# Edits to a minibinder against a flavin reductase like domain-containing protein

The target is a flavin reductase like domain-containing protein from Candidatus Marsarchaeota group 2.

Target sequence: MGSSGTFRVIGQDVYRSIMRRFASSVVVVTTAGDGWIHGSTAQAFLSVSLNPPLILVSLSLSGRTYSRIRESGVFAVNILSERQKWIAERFSDPSLNSDERFRGVSFTKGTTGSPVLEGVCGYVEAALHDVYEVVDHALVLGKVVGGGEGSPDVNPLIYYNRGYRSLRDGA

Starting binder sequence: SLEKAERLVRFAIRNLNRIQARGIDPVTENRVRIFLEVAREILAESSGERVERLLAMADEVEALLEEARRQ

A model of the two together, with the target as the first chain:
Amino acid sequence: MGSSGTFRVIGQDVYRSIMRRFASSVVVVTTAGDGWIHGSTAQAFLSVSLNPPLILVSLSLSGRTYSRIRESGVFAVNILSERQKWIAERFSDPSLNSDERFRGVSFTKGTTGSPVLEGVCGYVEAALHDVYEVVDHALVLGKVVGGGEGSPDVNPLIYYNRGYRSLRDGA
Amino acid sequence: SLEKAERLVRFAIRNLNRIQARGIDPVTENRVRIFLEVAREILAESSGERVERLLAMADEVEALLEEARRQ
């Protein structure tokens, strides 16, 4: 009865080492409400569906970005360019409040009011569609209601193996 | 589920309340329209008394938004 063999949960160090081999675009998730804006760097972003156009971001349950999206019901996902490593670093710094994060960062208000950062590869704006709280994160589904592309010669910021990287065209 | 649509209608109401208290602005108006549009899309896939109530609430919010625009 019970397991016929040994069972082990993967160690955290092994799990982390494997996940370092997963390259991802770097995004800044932004949101806005009555008299405030907020944002944070994220990598756990994916397209869920084309029709309807749904996206998903994974955010810490204890994080300000998640609580602010629950409050406003709207958000944007800004796909950072290779020139925007400094923005990725700024919006991932837990010691900085919203004013400090946005200082010197050019943005416009999107249709939802969510900040749309200047110079990004592209962005989407979404209305909060659903939330699934799993362990210490929220899987936040958004219905895409707007968006735009950046210049076609702008390459994305990549995170891989503990570092920020650039793509090479034609490699 | 209908909980998703109800949440969206409540977001629309919250933004309408801000308009009624502080006056209309393009961003807040856009939010009301966005929330109602997405809620109606979800509601279109269902039927029943709760759906009819939520559609009626959405219609009332839209009527009040139009009234605020005329003032």
């Amino acid at each position: 009865m019970g397991s016929s063999g040994t069972f082990r949960v993967i160690g955290q160090d092994v799990y982390r080492s494997i996940m370092r081999r997963f390259a991802s675009s770097v995004v800044v998730v932004t949101t806005a409400g009555d008299g405030w804006i907020h944002g944070s760097t994220a990598q756990a972003f994916l397209s869920v569906s084309l029709n309807p156009p749904l996206i998903l971001v994974s955010l810490s349950l204890s994080g300000r970005t998640y609580s602010r999206i629950r409050e406003s019901g709207v958000f944007a996902v800004n796909i950072l360019s290779e020139r925007q490593k400094w923005i990725a670093e700024r919006f991932s710094d837990p010691s900085l409040n919203s004013d400090e994060r946005f200082r010197g960062v050019s943005f416009t208000k999107g249709t939802t009011g969510s900040p749309v950062l200047e110079g990004v590869c592209g962005y989407v704006e979404a209305a909060l569609h659903d939330v699934y709280e799993v362990v210490d994160h929220a899987l936040v589904l958004g219905k895409v209601v707007g968006g735009g592309e950046g210049s076609p010669d702008v390459n994305p910021l990549i995170y891989y193996n503990r570092g920020y990287r650039s793509l090479r065209d034609g490699a | 589920s209908l909980e998703k649509a109800e949440r969206l209608v409540r977001f629309a109401i919250r933004n309408l309340n801000r308009i009624q208290a502080r006056g209309i602005d393009p961003v807040t108006e856009n939010r009301v329209r966005i929330f109602l549009e997405v809620a109606r899309e979800i509601l279109a896939e269902s039927s029943g008394e709760r759906v009819e109530r939520l559609l009626a609430m959405a219609d009332e919010v839209e009527a009040l938004l139009e009234e605020a625009r005329r003032q």

All structures and effects described here are predictions from a model, and none has been checked by experiment.

(1) I34V+I42A makes the modelled interaction much weaker than that of the starting design, which serves as the template until a candidate improves on it. Both positions lie on binder helix 2, where Ile34 rests against target Val145 and Ile42 only grazes target His129. With both side chains shortened, the model cannot place the binder reliably. Lost hydrophobic bulk is a plausible cause, but the two edits cannot be judged separately.

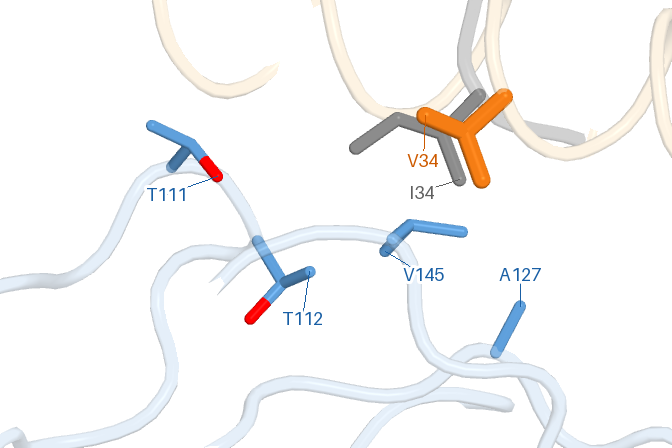
The I34V edit near target Thr111, Thr112, Ala127 and Val145, with the old side chain in gray, the new one in orange and target residues in blue. In every panel, a dashed line is a polar contact in that particular model; the text counts only contacts that most of the models share.

(2) With F11I, the binder is far less likely to bind, by the model. In the template, Phe11 on helix 1 lies against target Ser72, Gly73 and Leu128, whereas the candidate has no dependable bound arrangement. Isoleucine is also hydrophobic, so that property alone seems insufficient. A flat ring may suit the backbone exposed at a glycine better than a branched chain does.

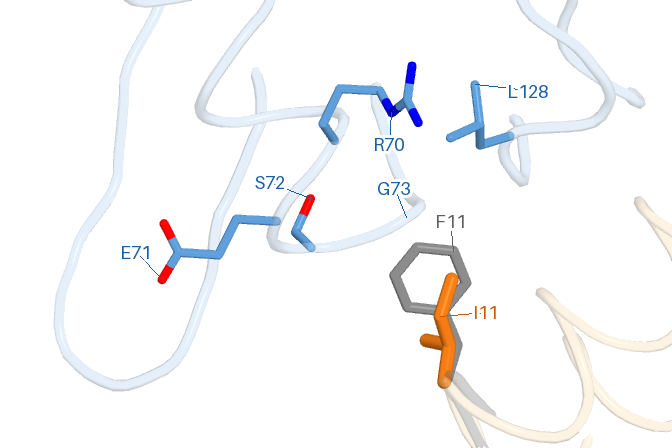
The F11I variant laid onto the template's pose, with target Arg70, Glu71, Ser72, Gly73 and Leu128.

(3) K4H+R22I weakens the modelled interaction. Both edits remove salt bridges from helix 1. Binder Lys4 pairs with target Asp130 and touches His129, while His4 keeps only a hydrogen bond and side-chain contact with Asp130. Binder Arg22 pairs with target Asp34, while Ile22 makes no lasting contact. Elsewhere, binder Asn30 gains a hydrogen bond to the backbone of target Thr111, and binder Arg7 comes close to the like-charged target Arg70. The lost charge pairs probably account for the decline, in unknown shares.

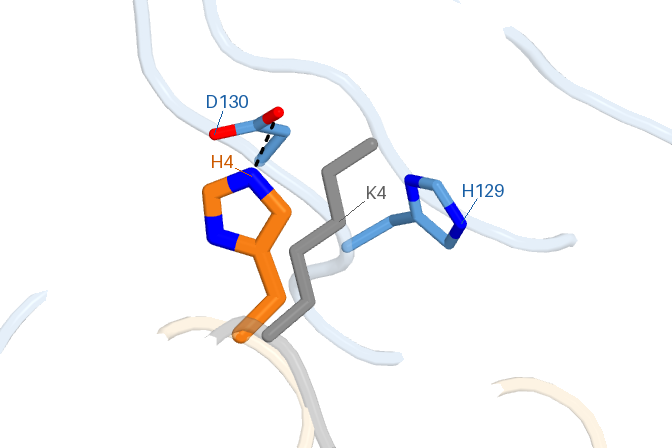
The K4H edit beside target His129 and Asp130.

(4) F11V leaves the modelled interaction much weaker, and no trustworthy complex emerges. Valine is smaller still than isoleucine and probably cannot span the surface from target Ser72 to Leu128 that the template's ring covers.

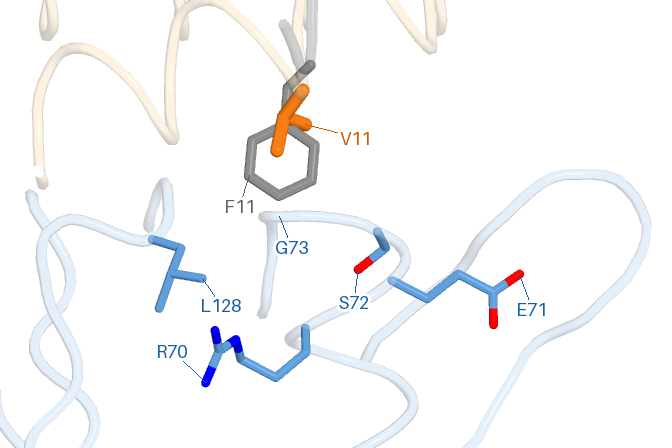
The F11V edit with target Arg70, Glu71, Ser72, Gly73 and Leu128.

(5) For F11N, the predicted likelihood of binding falls sharply. A short polar amide replaces the ring over target Gly73 and Leu128, and the binder's position becomes uncertain. Asparagine could in principle form hydrogen bonds to the nearby backbone, but that possibility does not appear to make up for the lost nonpolar surface.

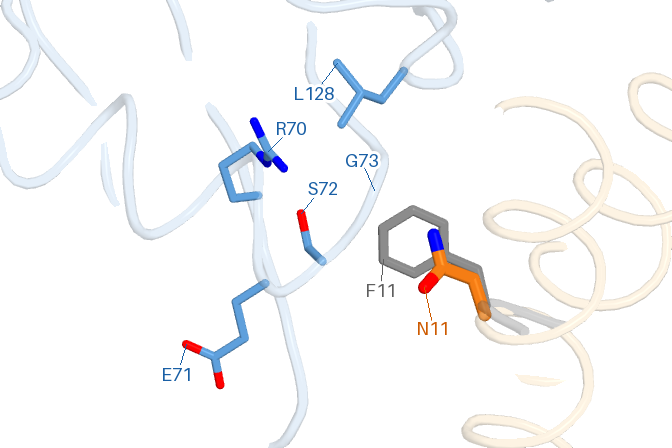
The F11N edit with target Arg70, Glu71, Ser72, Gly73 and Leu128.

(6) F11Q makes the binder much less likely to bind, by the model, which finds no convincing way to dock it. Glutamine reaches further than asparagine but offers no broad face to target Ser72, Gly73 and Leu128. The four single edits together suggest that neither a branched hydrocarbon nor an amide can stand in for the aromatic ring.

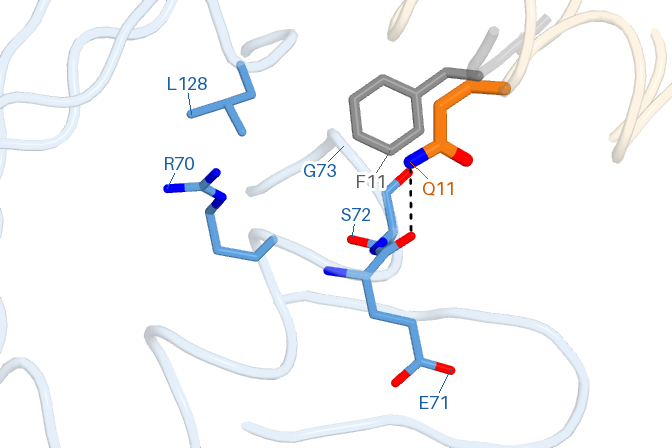
The F11Q edit with target Arg70, Glu71, Ser72, Gly73 and Leu128.

(7) The modelled interaction gets weaker with K4F+I34V. Binder Phe4 spreads over target Leu128, His129, Asp130 and Val131 but cannot form the salt bridge that Lys4 makes with Asp130. Binder Val34 still reaches target Val145, so this shortening is compatible with a bound pose. Binder Asn30 gains the hydrogen bond to target Thr111, and binder Ile42 settles against target His129. However, binder Arg7 loses its hydrogen bond to the His129 backbone and approaches target Arg70, and binder Phe11 loses contact with Leu128. As in candidate 3, the decline accompanies loss of the charge at position 4, although neither candidate isolates that change.

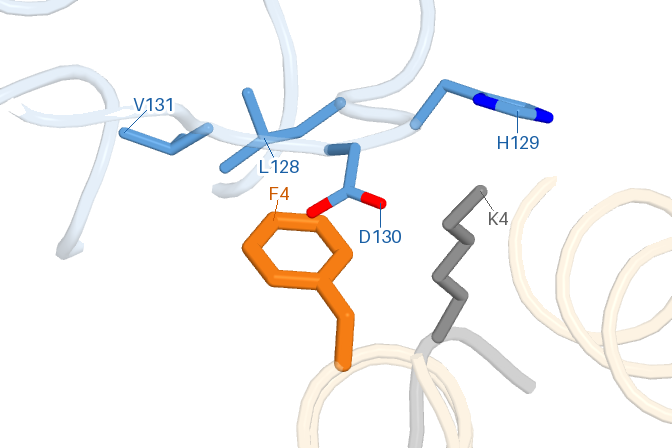
The K4F edit with target Leu128, His129, Asp130 and Val131.

(8) V27S greatly weakens the modelled interaction, to the point that the binder cannot be positioned with confidence. Binder Val27, early in helix 2, only brushes target Lys109, Thr111, Thr112 and Gly113. Such light contacts do not readily explain so large an effect. Valine may provide useful nonpolar cover at this edge, or help to hold the end of the helix in place.

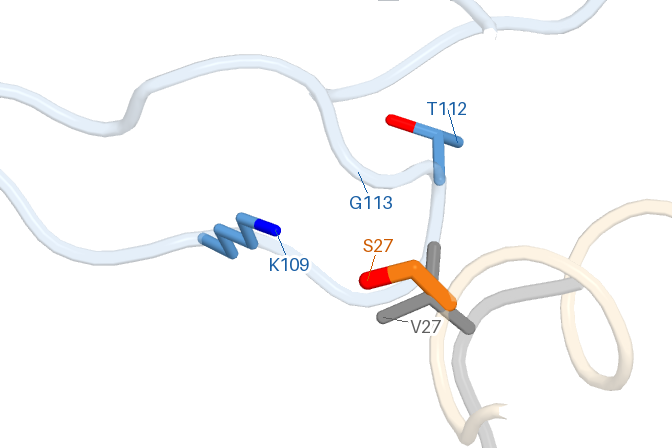
The V27S edit with target Lys109, Thr112 and Gly113.

(9) R7A is less likely to bind than the template, by the model. Arg7 on binder helix 1 donates a hydrogen bond to the backbone of target His129, which alanine cannot do, and Ala7 stays clear of the target. Binder Phe11, one helical turn away, also loses its contact with target Leu128. The arginine therefore appears to help seat helix 1 against this strand, although the complex still forms in the model without it.

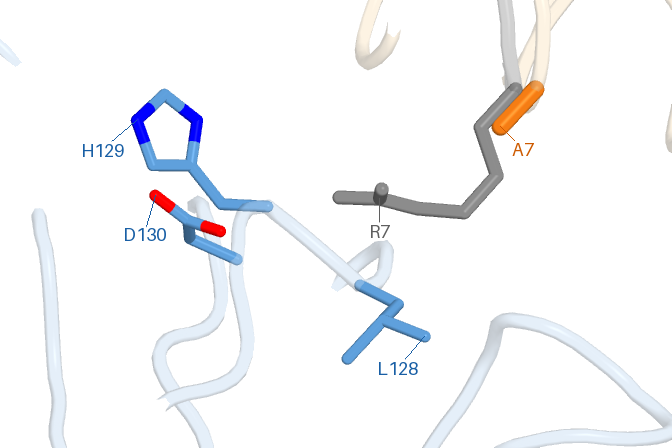
The R7A edit with target Leu128, His129 and Asp130.

(10) R7H+I34V gives a much weaker modelled interaction, with no reliable placement of the binder. Histidine is shorter than arginine and mostly uncharged, so it may fail to reach the backbone of target His129, while valine offers less bulk to target Val145. Candidate 7 keeps a pose with Val34, and candidate 9 keeps one without Arg7. The larger loss here may thus reflect histidine itself or the effect of disturbing both helices at once.

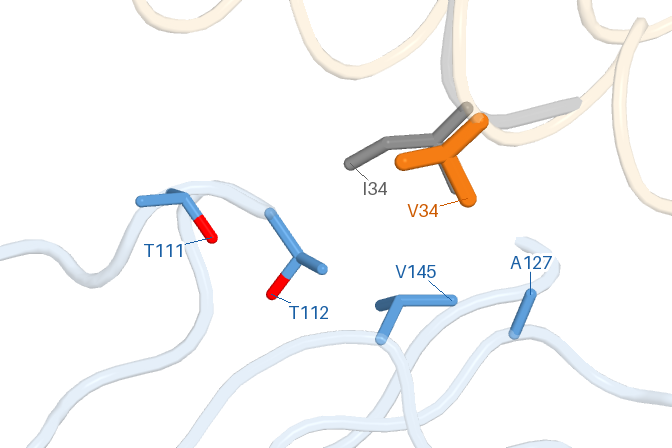
The I34V edit with target Thr111, Thr112, Ala127 and Val145.

(11) With R7T+F11T, predicted binding becomes far less likely, and the model settles on no credible complex. Two short, branched side chains replace the arginine that bonds to target His129 and the ring that covers target Ser72, Gly73 and Leu128. Given candidates 2, 4, 5 and 6, removal of the ring may be enough to explain the result, though the contribution of Thr7 is unknown.

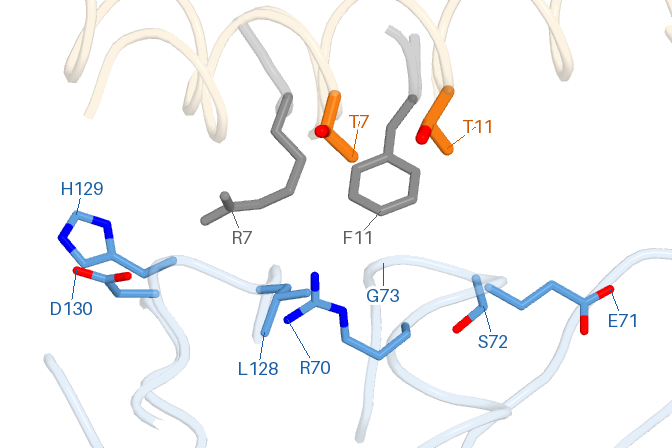
The R7T and F11T edits with target Arg70, Glu71, Ser72, Gly73, Leu128, His129 and Asp130.

(12) P26E makes the modelled interaction much stronger, and this candidate becomes the template. Neither proline nor glutamate at this position, near the start of binder helix 2, keeps a contact with the target. The changes appear elsewhere on that helix: Val27 now sits against target Gly113, Asn30 forms a hydrogen bond to the backbone of target Thr111, and Ile42 lies against target His129. On helix 1, Arg7 gives up its hydrogen bond to the His129 backbone. Glutamate suits the positive end of a helix dipole and frees the backbone from the proline ring, which may let helix 2 seat better. The Asn30 and Ile42 contacts also occur in the less favorable candidate 7, so they do not explain the gain on their own.

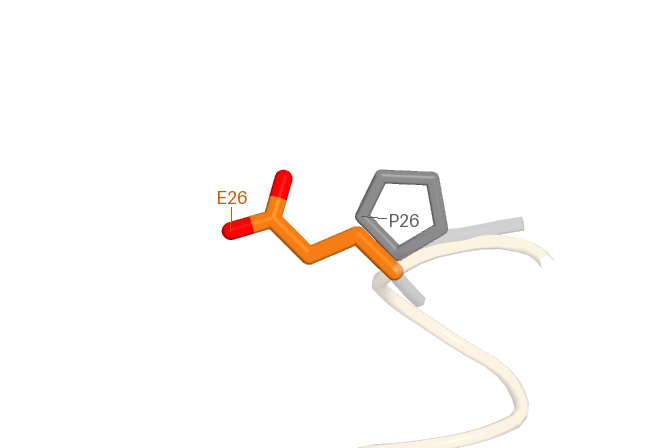
The P26E edit, with no target residue near enough to be drawn.

(13) Against the new template, R31M is much less likely to bind, by the model. Arg31 on binder helix 2 forms hydrogen bonds to the backbones of target Ala32 and Thr112, bridging a strand and a loop. Methionine retains much of the length but has no side-chain hydrogen bond donor, and the bound arrangement becomes uncertain. This site appears to need the polar head of arginine.

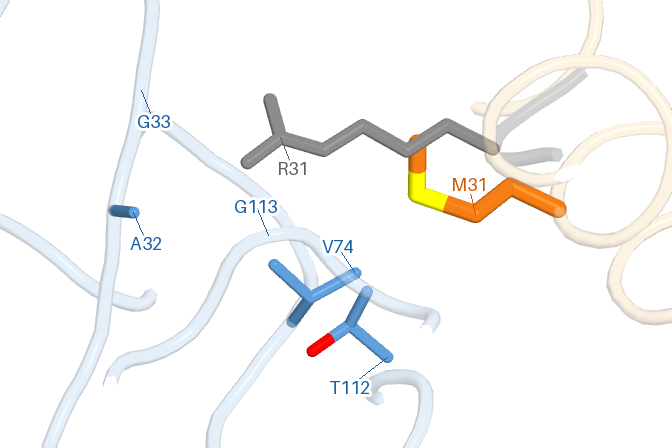
The R31M edit with target Ala32, Gly33, Val74, Thr112 and Gly113.

(14) F11W+R18P sharply weakens the modelled interaction and yields no dependable pose. Tryptophan keeps an aromatic ring at binder position 11 but may be too large for the site at target Ser72, Gly73 and Leu128. Proline removes the contact and salt bridge between binder Arg18 and target Asp34, and is likely to distort helix 1. Either edit could be responsible, so tryptophan is not ruled out.

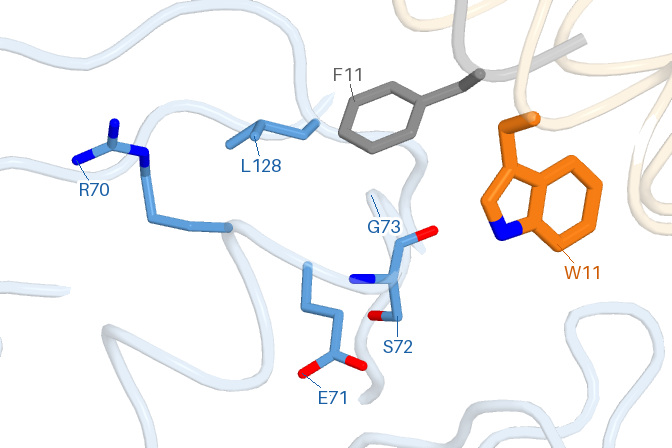
The F11W edit with target Arg70, Glu71, Ser72, Gly73 and Leu128.

(15) V38M makes the binder less likely to bind, by the model. Val38 on binder helix 2 touches target Lys143, and the longer methionine also reaches Ala127 and His129. Other residues on the helix lose side-chain contacts in exchange: Asn30 with target Thr111, Phe35 with Ala127, and Ile42 with His129. Methionine seems to take space used by its neighbors and may push the helix slightly away from the target.

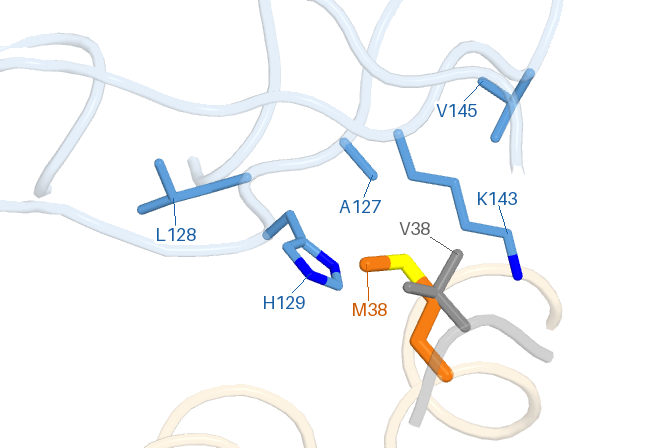
The V38M edit with target Ala127, Leu128, His129, Lys143 and Val145.

(16) F11Y+N17R strengthens the modelled interaction, and both edits join P26E in the template. Binder Tyr11 preserves the ring's contacts with target Ser72, Gly73 and Leu128, and additionally touches target Arg70 and forms a hydrogen bond to its backbone. Position 17, also on helix 1, makes no persistent target contact as either asparagine or arginine. The tyrosine hydroxyl is the more evident explanation, since it adds a polar bond while keeping the ring, but neither edit is tested alone.

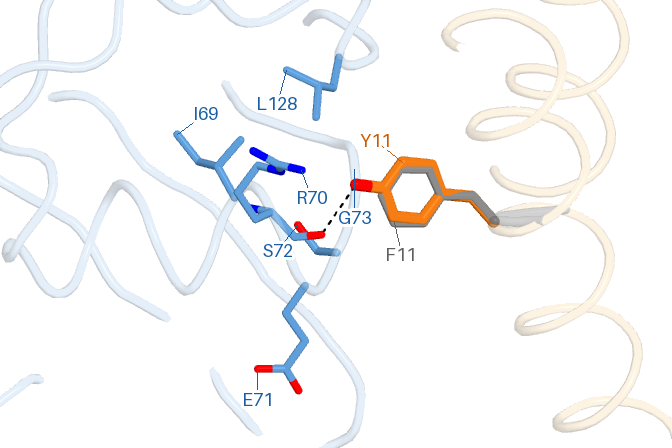
The F11Y edit with target Ile69, Arg70, Glu71, Ser72, Gly73 and Leu128.

The best design overall is candidate 16, which carries F11Y+N17R+P26E. Its modelled interaction is much stronger than that of the starting design, and its interface is predicted with confidence.

Final binder sequence: SLEKAERLVRYAIRNLRRIQARGIDEVTENRVRIFLEVAREILAESSGERVERLLAMADEVEALLEEARRQ

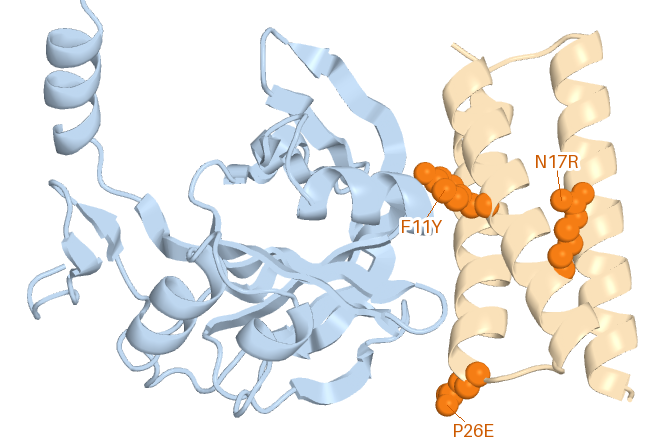
The whole final complex, with the target in pale blue, the binder in pale orange and the side chains that differ from the start as orange spheres.

On binder helix 1, the predictions favor a phenylalanine or tyrosine ring at position 11, over target Ser72, Gly73 and Leu128, with tyrosine also bonding to the Arg70 backbone. Basic side chains flank this ring. In the final design, Lys4 and Arg7 pair with target Asp130, although Arg7 also sits near the like-charged Arg70. Arg18 and Arg22 pair with target Asp34, and Arg14, which no candidate alters, bonds to the backbone of target Glu71.

On helix 2, the predictions favor arginine at 31 for the backbones of target Ala32 and Thr112, valine at 27 and 38, and glutamate over proline at 26, away from the target. Binder Ile34, Phe35 and Ile42 supply nonpolar contact with target Val145, with Gly73, Val74 and Ala127, and with His129, respectively. Binder Asn30 bonds to target Thr111, and binder Glu41 pairs with target Lys143. Phe35, Asn30 and Glu41 are never varied. The predictions argue against non-aromatic residues at 11, removal of arginine at 7 or 31, serine at 27 and a longer side chain at 38. With less certainty, because those edits come in pairs, they also disfavor losing the basic residues at 4, 18 and 22 or trimming positions 34 and 42 together.